# A nanobody against the helices of Jac1

Let's begin with the surface our binder covers. It belongs to Jac1, a mitochondrial J-type co-chaperone from Schizosaccharomyces pombe, and it is made of two helical stretches. One displays methionines among acidic side chains, while the other is mostly polar and rich in glutamine.

Here is the target: FHSSSCQSEAKNFYKQFEGDISDPPPKGPFDIDLGALKSSYLRKMKTLHPDVAQGKDAALAQRDSAELSKAYNTLKAPLTRAEYILQLQGINPVSEDISNSDPEFLMEIMDVHENISASRDSPEKLLQLSQENQGRKVQEINEIRKAMESSNWDSALLYVNRLRYWNTIDKILHDL

And here is the starting nanobody: EVQLVESGGGLVQPGGSLTLSCAASGFTFSSNYLAWYRQAPGKKRELVAGITSGGSTVYMDSVKGRFTISRDNAKNSVYLQMNSLRAEDTAVYYCATRTWGSYTYMDVWGQGTLVTVSS

Co-folded model of the target and the binder:
Amino acid sequence: FHSSSCQSEAKNFYKQFEGDISDPPPKGPFDIDLGALKSSYLRKMKTLHPDVAQGKDAALAQRDSAELSKAYNTLKAPLTRAEYILQLQGINPVSEDISNSDPEFLMEIMDVHENISASRDSPEKLLQLSQENQGRKVQEINEIRKAMESSNWDSALLYVNRLRYWNTIDKILHDL
Amino acid sequence: EVQLVESGGGLVQPGGSLTLSCAASGFTFSSNYLAWYRQAPGKKRELVAGITSGGSTVYMDSVKGRFTISRDNAKNSVYLQMNSLRAEDTAVYYCATRTWGSYTYMDVWGQGTLVTVSS
């Protein structure tokens, strides 16, 4: 027996940083000390030095460094962190399009797109729209934190889907 | 001061029509979406219809085809034309908008206007 679980234990992203960051919700907080996470990541990357290893040992170090990088990049951003936490709970973080089932949210998205289109030639208005979108993201992140720390997974999924939309708006505004 | 004032509510028979008006003052009207909500006694407040700054509209399913939302930016006003009224449309109707910084709920509300649909 060598189930994939020995290799799959390295796939639990929080365990890659055990001792340096808190457990995920519901046991620990949603927020992560990003300084502690980055310091842990950099320290552990140094211990995966392939420069003294050849052949098999170098290949294992490369795989382990790639897994650590994926864990770091996933946990450092609120959206990908929240999606991962939902996956830990057995929940598919990508759900059906909520804009069709939530007319208030549909109105918000439509209005934002219309304002972006109308402001395309105004850097000042585009900056204002970007600042407003950061406010939307902060509010969704606050709701995700509250939902996950109270084990309200249906609400967490709802707000993760809303945050995903606002992250897409961010990309649109950035690429203008 | 930022204000929304609804008018046009009243008593009407089933199958009848009413037009609600919402006059806005004290803020720049043109960049905000506006919506009508309603609340029946003992019920949660619910969205009825919304209109974006560019004129796109959304309706709850139970009012589609019967209600029409519109806006007149020159008059800083939003309207709700209600046709084919039913008893379940009885509620206090509120006009609402949000200002910058309130992205999860409406933060400016009118006082409401009562619509009663009864024989």

Numbering runs sequentially along each chain rather than by an antibody convention. Every structure and outcome I describe is a computed prediction, untested by experiment.

At the outset, the binder's CDR2 loop hydrogen-bonds to target D111, E114 and N115. Binder Y33 lies against target M107, framework residues Y37 and L47 meet target E104, and CDR3 reaches the glutamine-rich stretch. A script chooses the swaps, making each variant from the best design so far, which I call the parent sequence.

## T99->V

Binder T99 sits in CDR3 and has no lasting contact with the target. In simulations of the complex, the T99->V variant is predicted, with some doubt, to bind less favorably than the parent sequence, so threonine stays.

Valine, with a methyl in place of the hydroxyl, makes no lasting contact either. Binder W100 stops resting against target E132 while contacts form elsewhere, which offers no clear explanation.

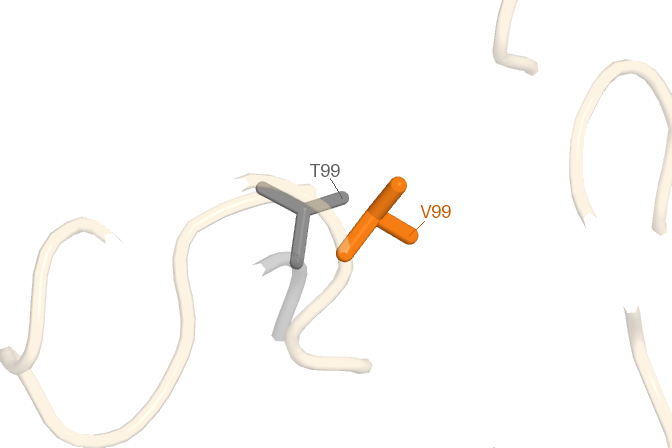
T99->V, with the old side chain gray and the new one orange; target residues, blue in these close-ups, are too distant to appear here. Here and below, any dashes link polar atoms that lie close in one sampled model; the text goes by what most predictions agree on, which may be fewer bonds.

## T99->I/S102->K

Both swaps are in the binder's CDR3, where neither old residue holds on to the target. Predicted affinity for this variant goes up, and it becomes the parent sequence.

I99 stays off the target, but K102 rests against target Q131, and binder W100 gains target G135 and R136. Lysine's longer reach may help, though the swaps arrive together and I cannot divide the credit.

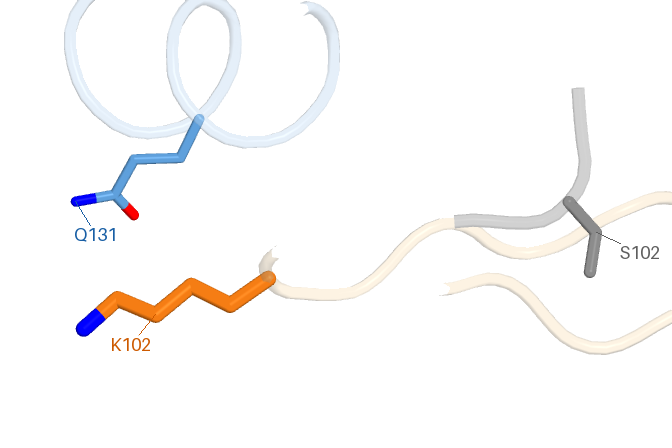
S102->K beside target Q131, with the old binder laid onto the new pose.

## S31->E

In CDR1, the backbone of binder S31 hydrogen-bonds to target N115. With S31->E, the modelled affinity stays about where it was, and we keep serine.

Glutamate preserves that bond and adds a salt bridge to target K125. Perhaps the attraction only repays the cost of drawing the charges out of water.

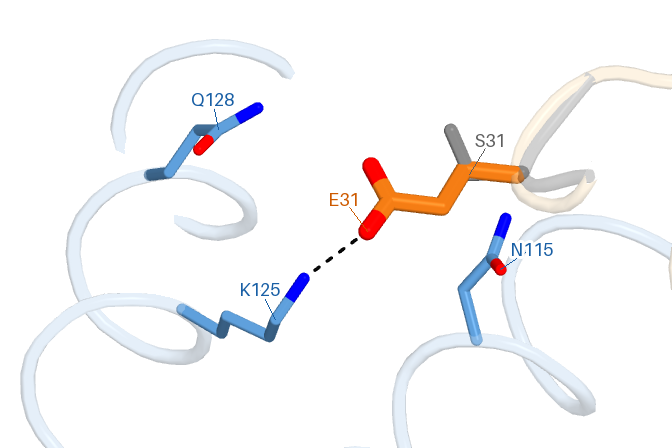
S31->E with target N115, K125 and Q128.

## Y33->T/I99->T/K102->S

Binder Y33, in CDR1, lies against target M107 and D111. The other swaps restore the original CDR3, where K102 now touches target Q131 and I99 has no partner. The way I see it, the prediction is a loss for binding, and the parent sequence stands.

T33 still meets M107 and hydrogen-bonds to D111, but the pose shifts, binder S53 loses its bonds to D111, and S102 has no hold on Q131. A large ring at 33 may help seat the binder, although undoing the CDR3 swaps could also account for the loss.

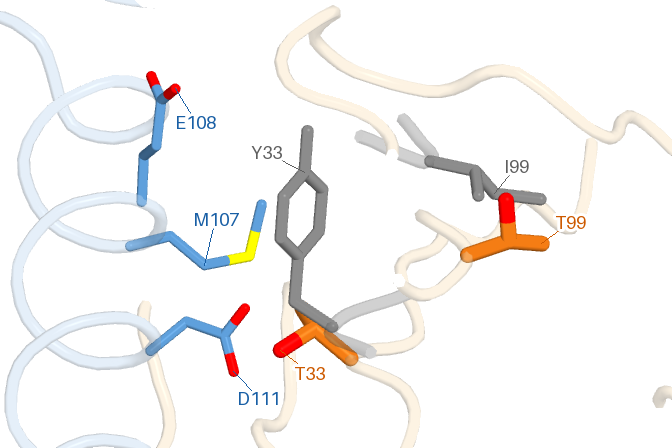
Y33->T/I99->T with target M107, E108 and D111.

## N32->W/I99->V/G101->S

Binder N32 in CDR1 grazes target D111. In CDR3, G101 grazes target E132 and I99 remains unpartnered. The computed verdict is a slight loss, so none of these swaps is kept.

For all its bulk, W32 only brushes target D111 and N115, and neither V99 nor S101 of the binder finds a partner. Other contacts come and go, with binder S31 losing its backbone bond to target N115. Tryptophan may be disturbing CDR1, but this variant cannot separate the three swaps.

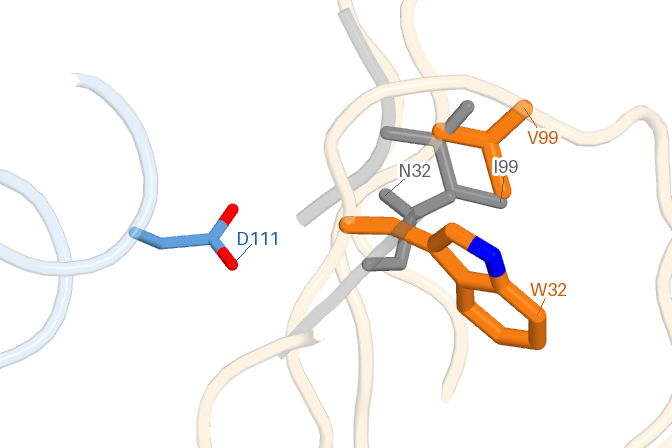
N32->W/I99->V with target D111.

## N32->Y/Y33->W

Here binder N32, at the edge of target D111, changes together with Y33, which covers target M107 and D111. In simulations, this variant is predicted to bind slightly more favorably, and it takes over as the parent sequence.

W33 covers the same residues with a broader ring, while Y32 has no regular partner. Elsewhere, binder R98 forms a salt bridge with target E108, and binder S53 regains target N115. The larger ring may suit the flexible methionine, but either swap could be responsible.

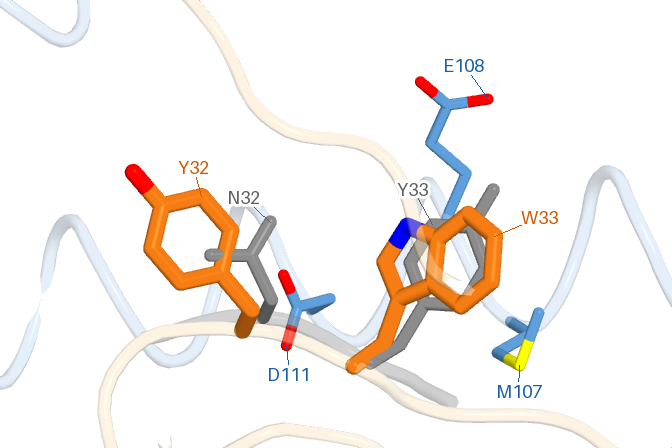
N32->Y/Y33->W with target M107, E108 and D111.

## V58->W/R98->Y/Y103->H

Binder V58 in CDR2 touches target L106 and M107. In CDR3, R98 pairs with target E108, and Y103 leans on target Q131 and Q134. Predicted affinity goes down slightly, and we leave this variant behind.

W58 keeps M107 and trades L106 for target P103, while Y98 and H103 both disengage. The missing CDR3 contacts may outweigh new ones made by binder Y32 and W33, but no single swap can be blamed.

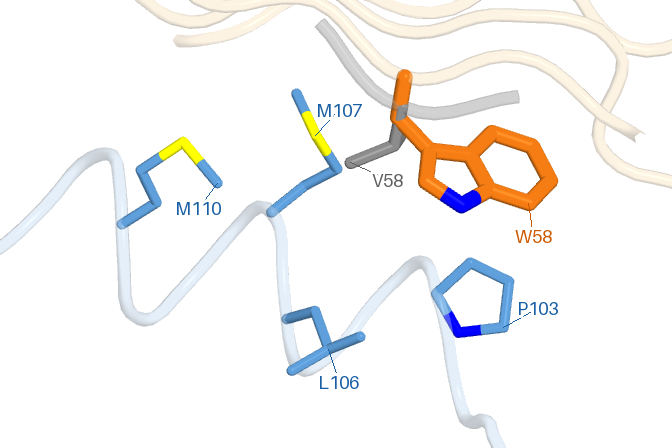
V58->W with target P103, L106, M107 and M110.

## Y32->R

Binder Y32 in CDR1 has no persistent target contact. With Y32->R, the expected affinity falls sharply, so tyrosine stays.

Arginine finds no partner either. Contacts rearrange elsewhere, with binder W100 losing target E132 and G135, and binder S56 losing target M110. I suspect an indirect effect on how the loops sit, since the contacts at 32 explain nothing.

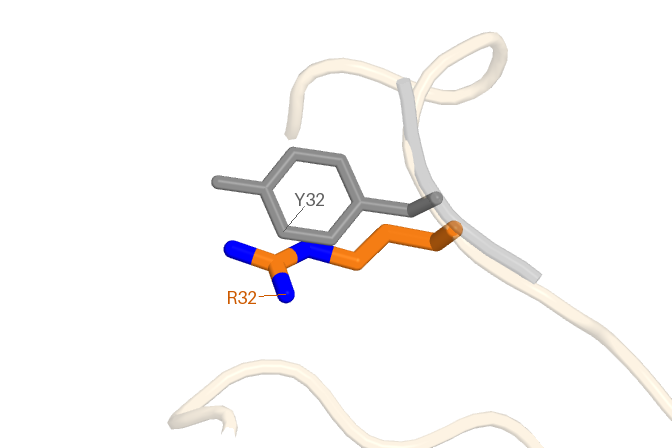
Y32->R, with no target residue near enough to draw.

## G101->T

Back in CDR3, binder G101 just brushes target E132. As I read the prediction, G101->T is a non-event for binding, and glycine remains.

T101 does not engage the target. Binder W33 gains a hydrogen bond to target E108 as binder R98 loses its salt bridge there, so these and other changes may roughly cancel.

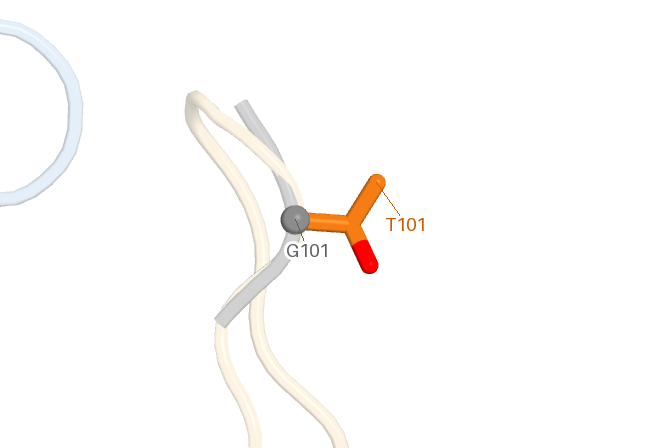
G101->T, with no target residue in drawing range.

## I99->V/G101->S

Of these binder CDR3 residues, I99 stays clear of the target and G101 skims target E132. The computed verdict is neutral, and the parent sequence is unchanged.

Neither new side chain settles on the target, and the other contacts hold. These swaps also accompanied N32->W, which hints that tryptophan caused that slight loss, though the parent sequence differed then.

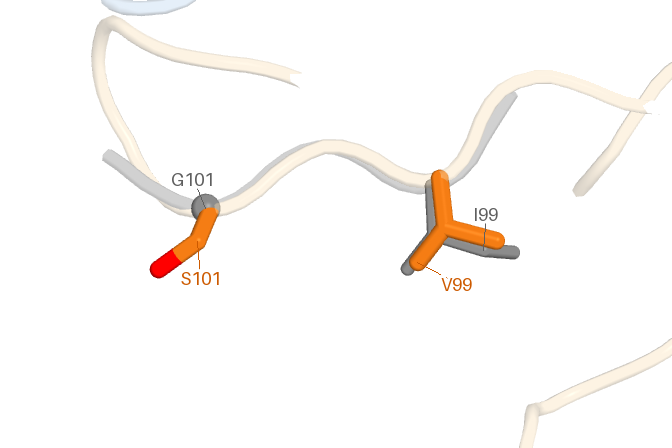
I99->V/G101->S, with no target residue close enough to show.

## S30->D/S31->R

In CDR1, binder S30 has no partner, and S31 now only grazes target N115. From simulations of the complex, this variant is expected to bind slightly more favorably, so both swaps carry forward.

D30 stays off the target, while R31 lies along N115 and forms a salt bridge with target E132. At target E108, a hydrogen bond from binder W33 replaces the salt bridge from binder R98. Arginine may help by linking the two helical stretches, but it is never tested apart from D30.

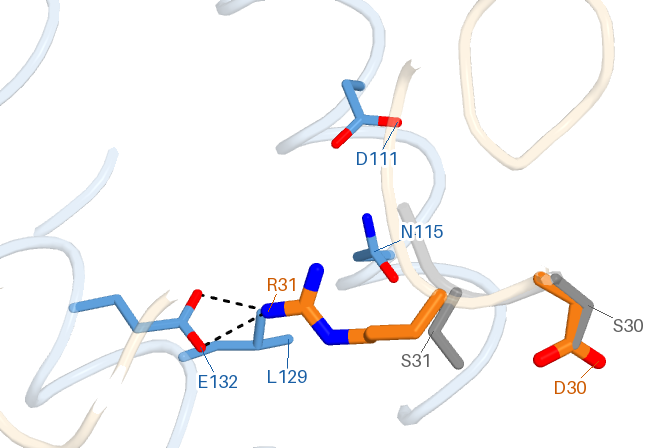
S30->D/S31->R with target D111, N115, L129 and E132.

## S53->N/G54->K

In CDR2, binder S53 hydrogen-bonds to target D111 and N115, and the backbone of G54 bonds to target E114. Predicted affinity for this variant goes down, and both swaps are dropped.

N53 still bonds to D111 but loses N115. K54 keeps the backbone bond and rests on E114 without forming a salt bridge. My inference is that this closely fitted turn prefers a small residue at one or both positions.

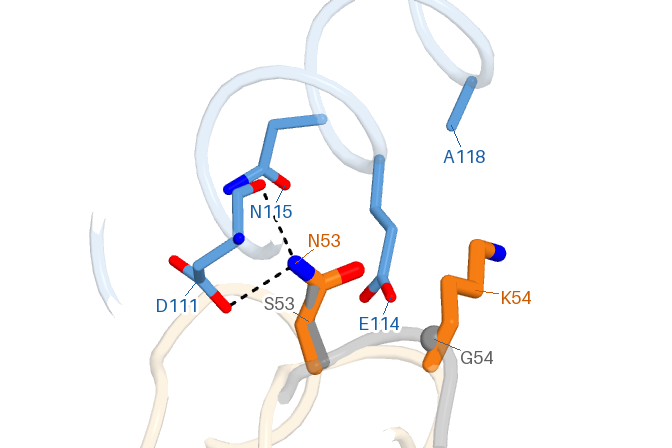
S53->N/G54->K with target D111, E114, N115 and A118.

## K102->L

Binder K102 in CDR3 rests against target Q131. With K102->L, the modelled affinity falls, so we keep lysine.

Leucine still touches Q131, but binder Y103 lets go of it, and binder R31 loses its salt bridge to target E132. New contacts elsewhere apparently fail to compensate. Lysine's charge or flexibility may suit this polar patch better than a branched hydrocarbon does.

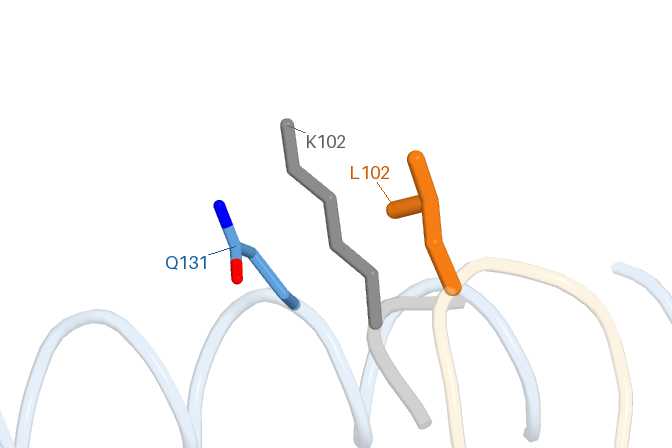
K102->L beside target Q131.

## G101->S

Binder G101, in glancing contact with target E132, now becomes serine on its own. The way I see it, this is a predicted non-event, and the parent sequence stands.

S101 makes no lasting contact and the rest of the interface holds. As with threonine, the loop seems to accept a small side chain without profiting from it.

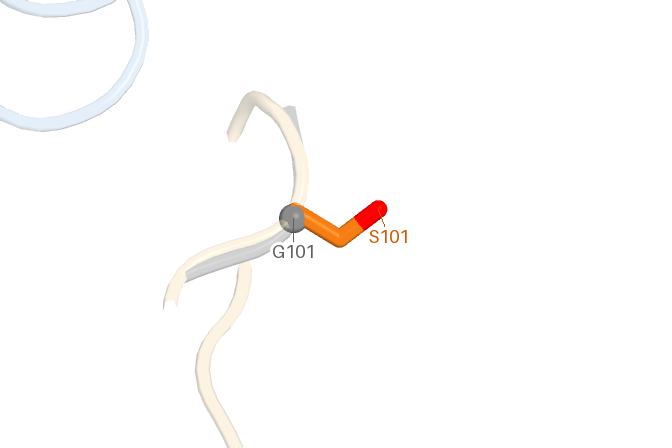
G101->S, with no target residue near enough to appear.

## What this surface wants

The best design overall carries S30->D/S31->R/N32->Y/Y33->W/T99->I/S102->K. It is predicted to bind far better than the start, with a confidently modelled interface.

Here is its sequence: EVQLVESGGGLVQPGGSLTLSCAASGFTFDRYWLAWYRQAPGKKRELVAGITSGGSTVYMDSVKGRFTISRDNAKNSVYLQMNSLRAEDTAVYYCATRIWGKYTYMDVWGQGTLVTVSS

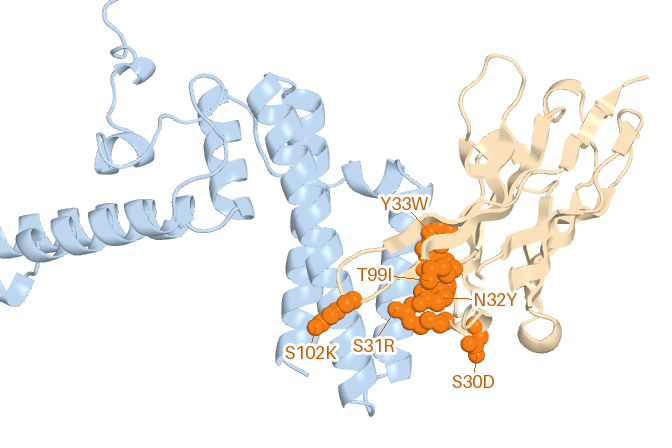
The whole final complex, with the target pale blue, the binder pale orange and the side chains that differ from the start as orange spheres.

On the methionine-bearing stretch, the predictions favor a large aromatic at binder position 33, over target M107 and D111, with binder V58 alongside. Small CDR2 residues, T52, S53, G54 and S56, supply the hydrogen bonds to target D111, E114 and N115. Binder Y37 and L47 cover target E104, although no variant tests them.

Toward the polar stretch, the favored design uses long, positive side chains, with R31 at target E132 and K102 at target Q131. Aromatics complete the patch, with W100 over target E132, G135 and R136, and Y103 over target Q131 and Q134.

The predictions argue against arginine at binder position 32 and leucine at 102, and against enlarging 53 and 54 together, while small swaps at 101 offer nothing. They also favor judging the whole interface, because a new salt bridge can leave computed binding unchanged, and a swap with no direct contact can cost a great deal.